# Editing a minibinder against a Phenylobacterium protein

The target is an endonuclease domain-containing protein from Phenylobacterium sp.

Target sequence: MTEPEVMLWSRLRRRLPDEPVFRRQHPVGVYILDFFCPTARLAVEIDGHLHGEDAQRAHDERRDRWLVSQSLVVQRITASSVFEDVDEIADGLRILAASLAGQKP

Starting binder sequence: QEEEIVFPIENIVGKYRVSAKMDKNGHAQIKVYRVDDDGKKTVLKEINGRMSRKMAFYRVSSLIHYMRALQ

Structure prediction before any mutation:
């Protein structure tokens, strides 16, 4: 795992009462997600290249469409945002996960 | 001075996305896009304002629920 992944995992790995659980390095189809919350169907990807080369961007968009076709929400965050405030990122991901898990049909 | 936080939300059936970014001063820009078959993006809604990262996540989740209801 990269350094920002280690930092974020140290926050997400904690089991809190009544909160959704996150997993790391979760396989889905041919892809491996940095983090995944099953009850929220939330995929989390740390990306250091949000505005990278066109080929990388096209590959990322194809992966995202495939993940969405599997009813997953894809949340991308930058490595720099993790370095600046990992606690706020983790809190936000828990908020999103709780909202998505609570809104099952 | 800008810092971008981009969290593209892709739980969209069909052509819609929600994205958000935020700078170091706490100014957020949250957009709902329609993406056409040829890849052109049309912004349908934009929310700008000072907010916490927690509030930005709440806004994004509300927009996802809104878009799911439109499908």
């Amino acid at each position: 795992m990269t350094e920002p992944e280690v930092m974020l995992w140290s926050r997400l790995r904690r089991r809190l009462p009544d909160e959704p659980v996150f997993r790391r390095q979760h396989p889905v189809g041919v892809y491996i997600l940095d983090f995944f919350c099953p009850t929220a169907r939330l995929a989390v990807e740390i990306d250091g290249h949000l505005h990278g080369e066109d080929a990388q961007r096209a590959h990322d968009e194809r992966r995202d469409r495939w993940l969405v076709s599997q009813s997953l929400v894809v949340q991308r965050i930058t490595a720099s945002s993790v370095f600046e405030d990992v606690d706020e990122i983790a809190d936000g991901l828990r908020i999103l996960a709780a909202s998505l898990a609570g809104q099952k049909p | 001075q800008e810092e971008e936080i981009v969290f593209p939300i892709e739980n969209i059936v069909g052509k819609y996305r929600v994205s958000a970014k935020m700078d170091k001063n706490g100014h957020a820009q949250i957009k709902v896009y329609r993406v056409d078959d040829d890849g052109k993006k049309t912004v349908l809604k934009e929310i700008n304002g000072r907010m916490s990262r927690k509030m930005a996540f709440y806004r994004v989740s509300s927009l996802i629920h809104y878009m799911r209801a439109l499908q």

All structures and binding outcomes here are computed predictions, not measurements.

1. Which is predicted to bind more tightly, the Phe7→Met, Phe57→Ser mutant or the starting design? The starting design, which remains the running best. Its Phe57 lies against Gly92 on a target helix, while Phe7 has no steady partner. Glycine leaves room for a ring, so a small serine may leave that surface uncovered, though the mutant cannot be placed reliably.

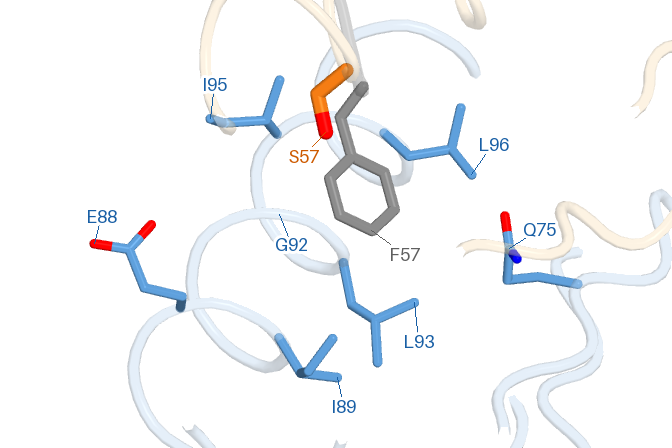
Phe57→Ser overlaid on the earlier pose near target Gly92, with the old side chain gray, the new one orange and target residues blue. Dashes in these pictures mark polar contacts in a single prediction; some don't hold up in repeat predictions, and the text doesn't count them.

2. Would one expect the Phe7→Gly, Glu10→Lys, Phe57→Val mutant to bind less well than the running best? Yes, weaker binding is predicted. No dependable pose emerges. Losing the ring over target Gly92 is again a possible cause, but a flexible glycine could also unsettle the binder's first strand.

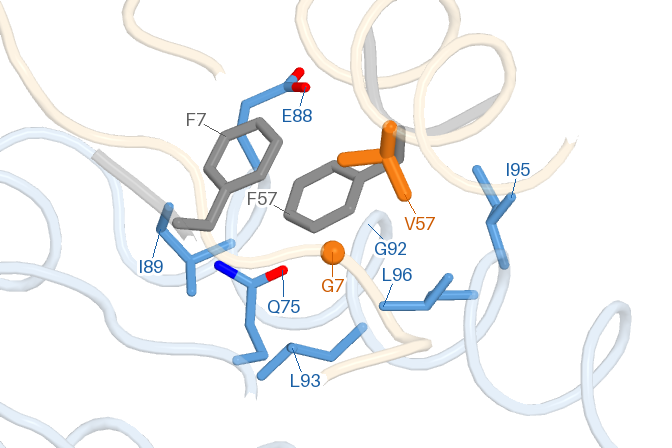
Phe57→Val and Phe7→Gly on the earlier pose, with target Ile89 and Gly92.

3. How do Asn11→Arg and Arg68→Lys alter the way the binder recognises the target? Predicted recognition worsens. Asn11 only grazes target Val73 and Val74, and Arg68 grazes target Val73 and Leu100. With the mutant's placement uncertain, these faint contacts do not explain the loss.

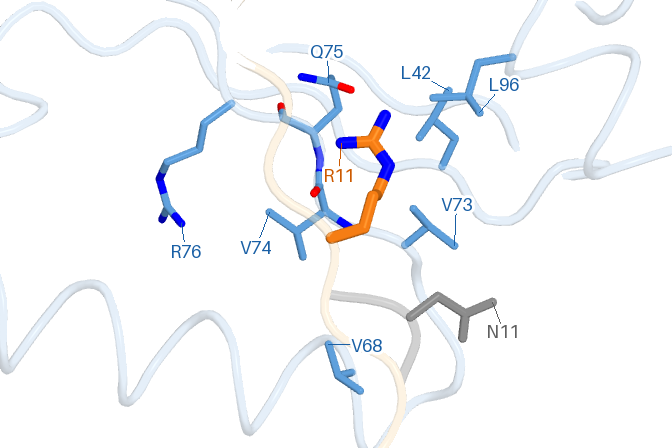
Asn11→Arg on the earlier pose, near target Val73, Val74 and Gln75.

4. Do Glu3→Gln and Glu10→Lys improve predicted binding? No, they are roughly neutral and are not kept. Binder position 3, in a loop, has no steady contact either way. Glu10 brushes target Val74, and Lys10 extends that light touch to Gln75 and Arg76. Binder Lys54 loses its salt bridge to target Asp91, suggesting that this pairing is dispensable.

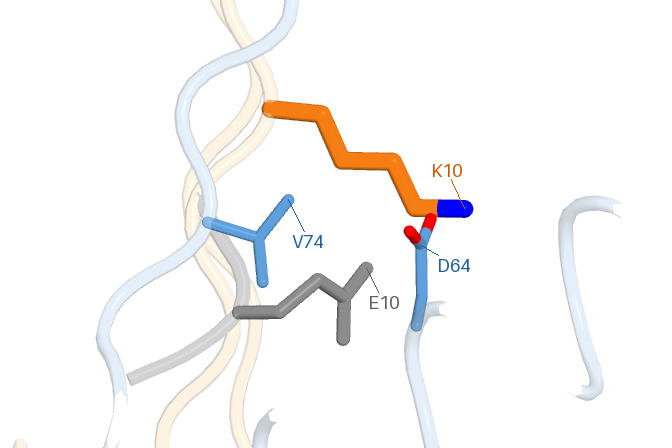
Glu10→Lys near target Asp64 and Val74, with the old binder overlaid on the new pose.

5. What is the expected affinity change for the Asn11→Trp, His65→Tyr mutant? A decrease. On the binder's helix, His65 hydrogen-bonds to target Ser99 and rests against Leu100 and Gln103. Tyrosine may not reproduce that geometry, or tryptophan may crowd the target's strand, but there is no trustworthy pose to check.

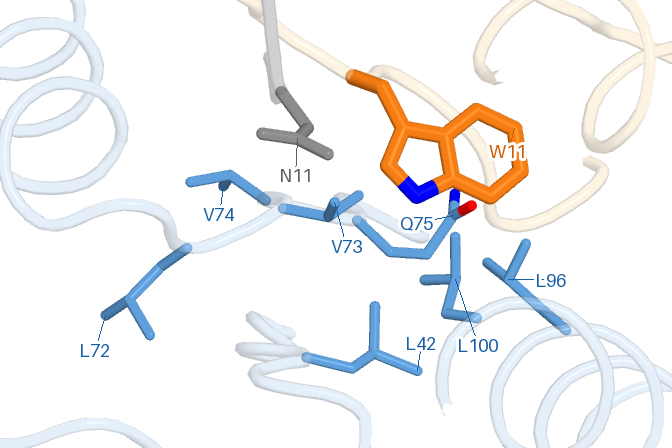
Asn11→Trp on the earlier pose, near target Val73, Gln75 and Leu96.

6. Compare the Phe7→Leu, Ile9→Met mutant with the running best: which is predicted to bind more tightly? Neither; they look equivalent, so the starting design stays. Leu7 picks up a faint contact with target Ile89, and the longer Met9 settles against target Gln75, which Ile9 only skimmed. This extra contact brings no evident benefit.

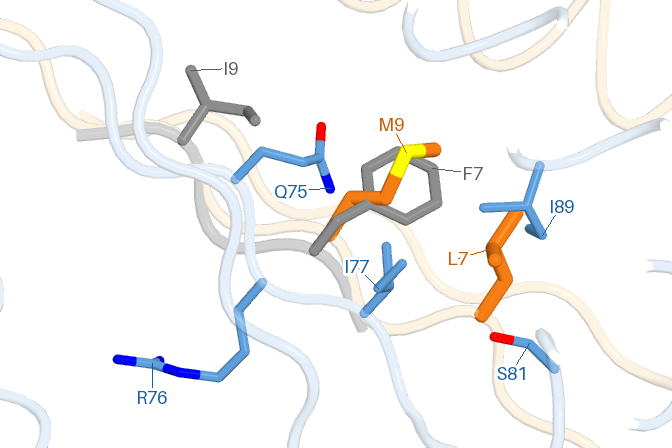
Ile9→Met and Phe7→Leu on the new pose, with target Gln75 and Ile89.

7. Would one expect the Pro8→Ala, Ile9→Met mutant to bind less well than the running best? No, better binding is predicted, and both edits are carried forward. Pro8 hardly reached target Arg76, whereas Ala8 makes backbone hydrogen bonds to the target's Thr78 backbone and to Ser81. Proline lacks an amide hydrogen, so replacing it plausibly helps the two strands pair, although this edit is not tested alone. Met9 lies against target Gln75 and Ile77, binder Val6 meets target Glu84, and binder Lys54 again gives up its salt bridge.

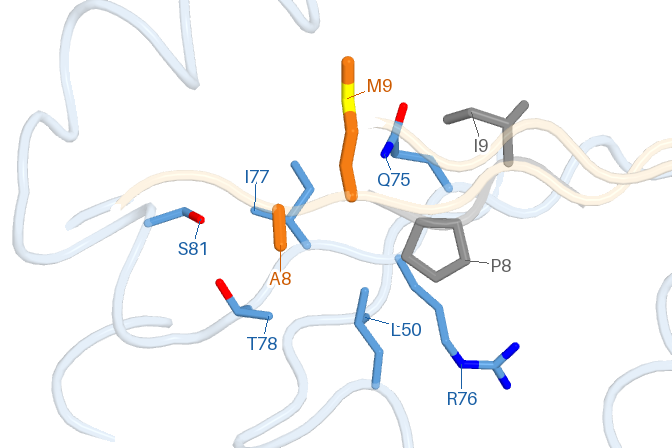
Pro8→Ala and Ile9→Met on the new pose, with target Ile77, Thr78 and Ser81.

8. How do Asn11→Ile and Phe57→Trp alter recognition of the target? Predicted recognition improves, making this mutant the running best. Trp57 keeps phenylalanine's contacts with target Ile89 and Gly92 and adds Gln75, Leu93 and Leu96, so the larger ring appears to fill the space between the target's helix and strand. Ile11 gives up a hydrogen bond to target Gln75 but still leans on it, and its branched shape suits a strand. Either edit could carry the gain.

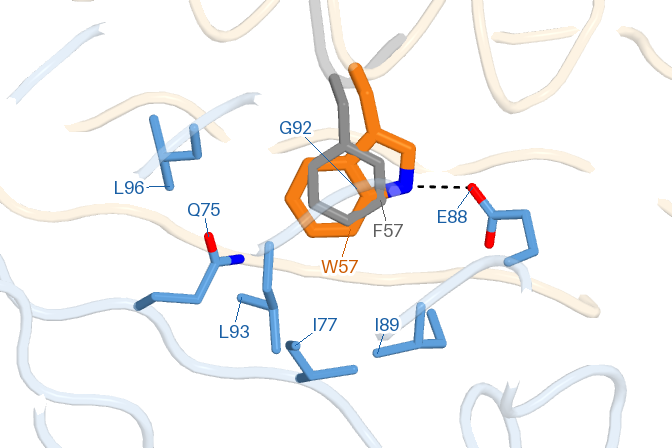
Phe57→Trp among target Gln75, Ile89, Gly92, Leu93 and Leu96.

9. Do Ile12→Lys and Ile64→Thr improve predicted binding? Yes, by a wide margin, and both are kept. Lys12 preserves the backbone hydrogen bond with target Val74 and adds a salt bridge to target Asp64, which isoleucine could only rest against. That attraction may outweigh the nearby positive charge of target Arg76. Thr64 keeps contact with target Leu96 and adds Leu100, while binder Arg68 gains a hydrogen bond to the backbone of target Ala40. The two edits' contributions cannot be separated.

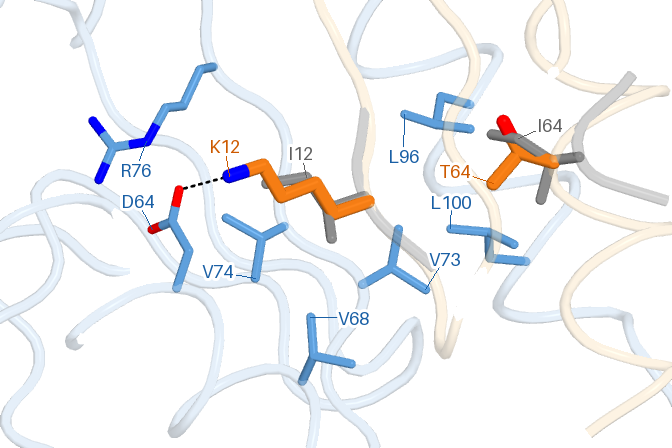
Ile12→Lys and Ile64→Thr with target Asp64, Val74, Arg76, Leu96 and Leu100.

10. What is the expected affinity change for the Val13→Phe, Ser61→Gly mutant? A decrease. Phe13 spreads beyond valine's partner, target Val73, to Val68, Ser71 and Leu72, but binder positions 6 to 8 lose contacts, as though the bulky ring shifts the strand. Gly61 loses serine's packing and hydrogen bond with target Leu96, and may also loosen the binder's helix.

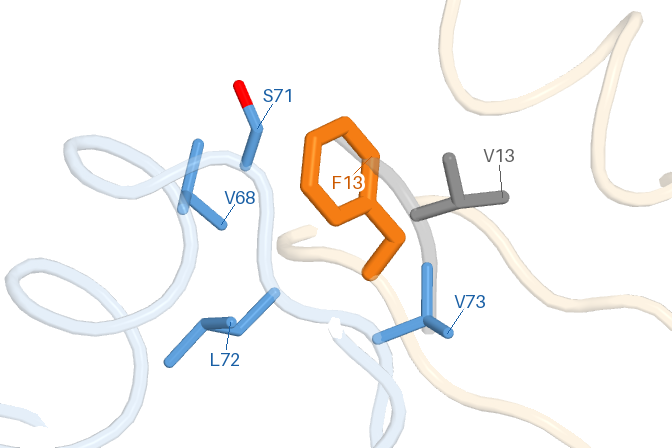
Val13→Phe beside target Val68, Ser71, Leu72 and Val73.

11. Which is predicted to bind more tightly, the Glu10→Tyr, Arg53→Asp, Ser61→Ala mutant or the running best? The running best, by far. Arg53 lay against target Glu88, and Asp53 now puts a negative charge near both that residue and target Asp85, making repulsion a likely contributor. Ala61 still touches target Leu96 but loses the hydrogen bond to its backbone, and contacts with target Gln103 also fall away. Tyr10 keeps its backbone pairing with target Arg76 and adds packing and a hydrogen bond there, without rescuing the mutant.

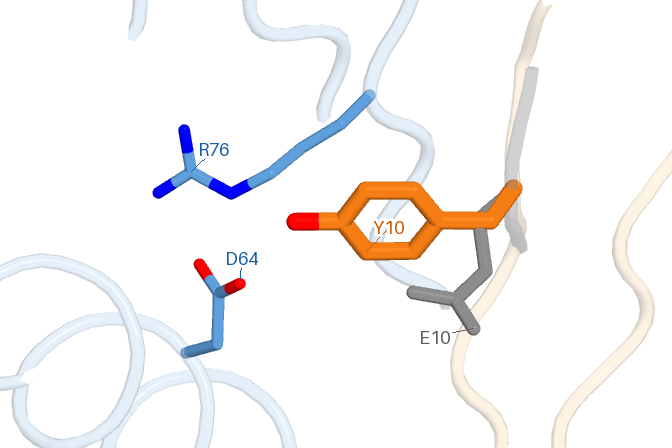
Glu10→Tyr beside target Asp64 and Arg76.

12. Would one expect the Glu2→Pro, Glu3→Pro, Phe7→Leu mutant to bind less well than the running best? No, better binding is predicted, and all three edits are carried forward. The contacts do not explain why. Binder positions 2 and 3 have no steady partners before or after, Leu7 touches target Ile89 more lightly than Phe7 did, and binder Glu4 approaches the like-charged target Glu84. A stiffer, less acidic terminal loop is one possible reason.

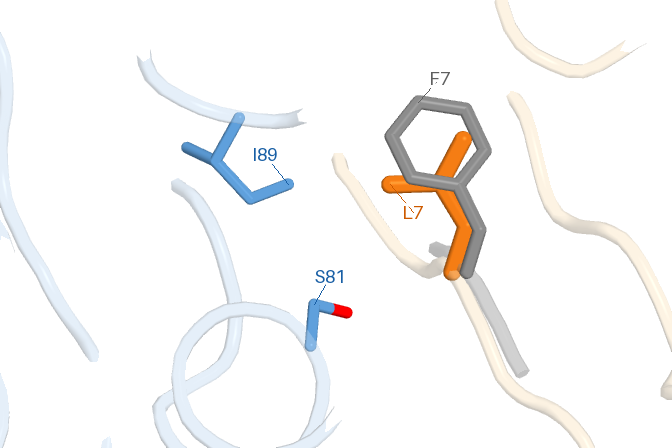
Phe7→Leu near target Ser81 and Ile89.

13. How do Leu7→Asp and Met9→Asp alter recognition of the target? Predicted recognition worsens sharply, leaving no reliable pose. Met9 rested on target Ile77, and Leu7 skimmed target Ser81 and Ile89. Aspartate is costly to bury and a poor strand former, so two of them probably disrupt this largely nonpolar stretch.

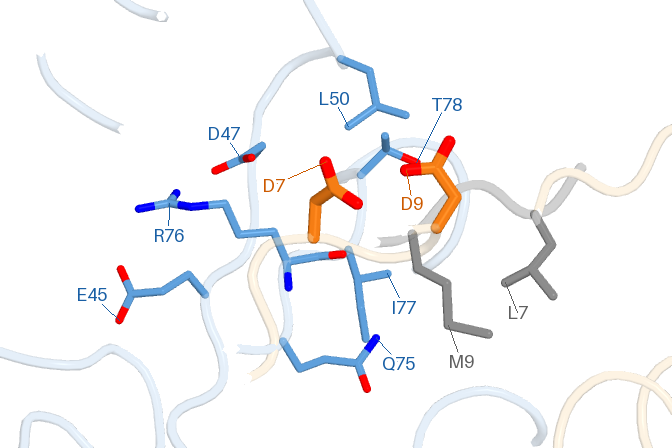
Met9→Asp and Leu7→Asp on the earlier pose, with target Gln75, Ile77 and Thr78.

14. Do Ile11→Met and Tyr58→Trp improve predicted binding? No, they make it much worse. In the running best, Ile11 sits against target Gln75 and Tyr58 against target Ile95. Methionine may support the strand less well, or tryptophan may be too bulky here, but the mutant's pose is too uncertain to tell.

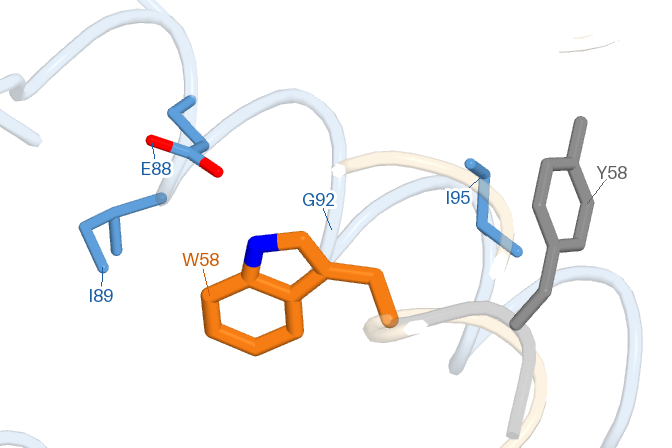
Tyr58→Trp near target Glu88, Gly92 and Ile95.

15. What is the expected affinity change for the Arg68→Ile, Ala69→Glu mutant? A decrease. Arg68 hydrogen-bonds to target Gln103 and the backbones of Ala40 and Leu100, while lying along target Val73, Leu100 and Gln103. The shorter, nonpolar Ile68 retains only a glancing contact with Leu100. Binder position 69 just brushes target Gln103 either way, so the lost arginine network seems the likelier cause.

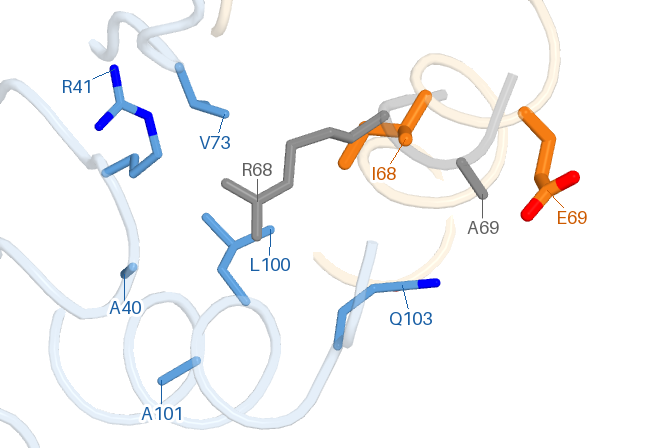
Arg68→Ile and Ala69→Glu with target Ala40, Val73, Leu100 and Gln103.

16. Compare the Glu10→Met, Arg68→Met mutant with the running best: which is predicted to bind more tightly? The running best. Met10 preserves the backbone pairing with target Arg76. Met68 reaches target Leu100 but cannot donate arginine's hydrogen bonds, which suggests that length alone is not enough at this position.

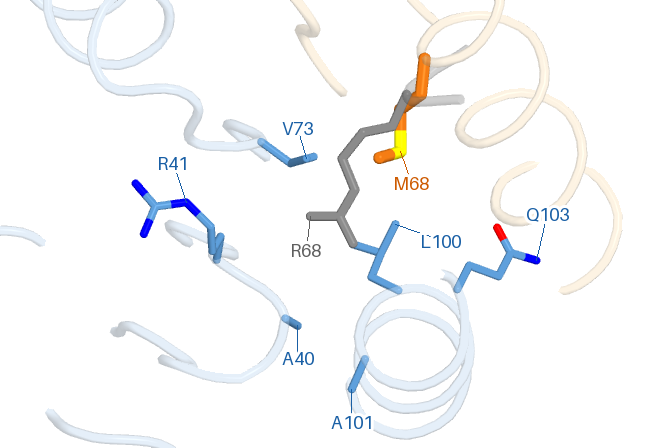
Arg68→Met near target Ala40, Leu100 and Gln103.

17. Would one expect the Arg17→Lys, Lys54→Arg, Arg68→Leu mutant to bind less well than the running best? Yes, weaker binding is predicted. Position 17, on the binder's second strand, has no steady contact either way, and Arg54 firms up a light touch on target Ile95. Leu68, however, only grazes target Val73 and Leu100. The missing hydrogen bonds are again the probable cost, though Arg68 is never edited alone.

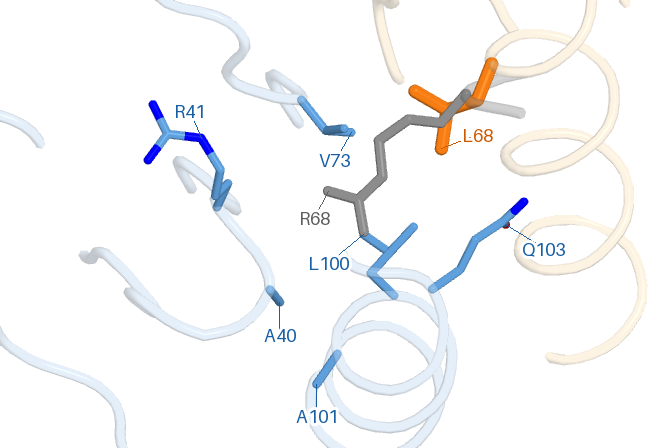
Arg68→Leu near target Ala40, Val73, Leu100 and Gln103.

The best design overall is mutant 12, predicted to bind far better than the start. It carries Glu2→Pro, Glu3→Pro, Phe7→Leu, Pro8→Ala, Ile9→Met, Asn11→Ile, Ile12→Lys, Phe57→Trp and Ile64→Thr.

Final binder sequence: QPPEIVLAMEIKVGKYRVSAKMDKNGHAQIKVYRVDDDGKKTVLKEINGRMSRKMAWYRVSSLTHYMRALQ

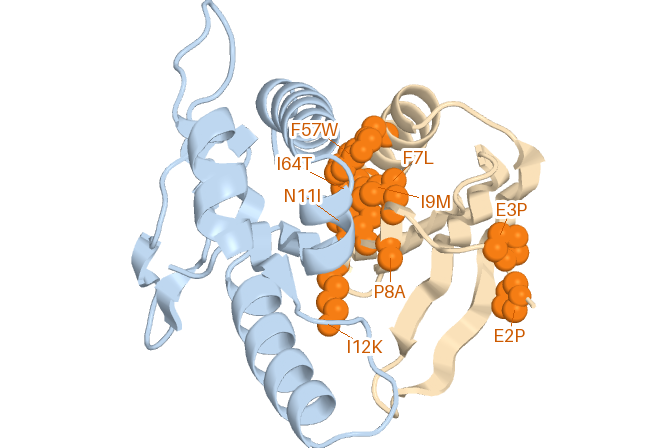
The final complex, with the target pale blue, the binder pale orange and side chains that differ from the start as orange spheres.

The predictions favor a binder that pairs a strand with target Val74, Arg76 and Thr78 and lays a helix along the target from Glu88 to Gln103. Because the edits came in groups, the preferences at single positions are inferences.

On the binder's strand, they favor a residue with a free backbone amide at 8, such as alanine, nonpolar Met9 and Ile11, a positive Lys12 facing target Asp64, and a compact Val13. On its helix, they favor Arg53 beside the target's acidic patch, a broad Trp57 over target Gly92, and Tyr58 against target Ile95. Further along, small Ser61 and Thr64 meet target Leu96, while the binder's His65 and Arg68 supply hydrogen bonds.

The predictions argue against proline at binder position 8, aspartate at 7, 9 or 53, small side chains at 57 and replacing Arg68. Extra bulk at 11, 13, 58 or 65 also calls for caution, as added contact at one spot need not improve the whole interface.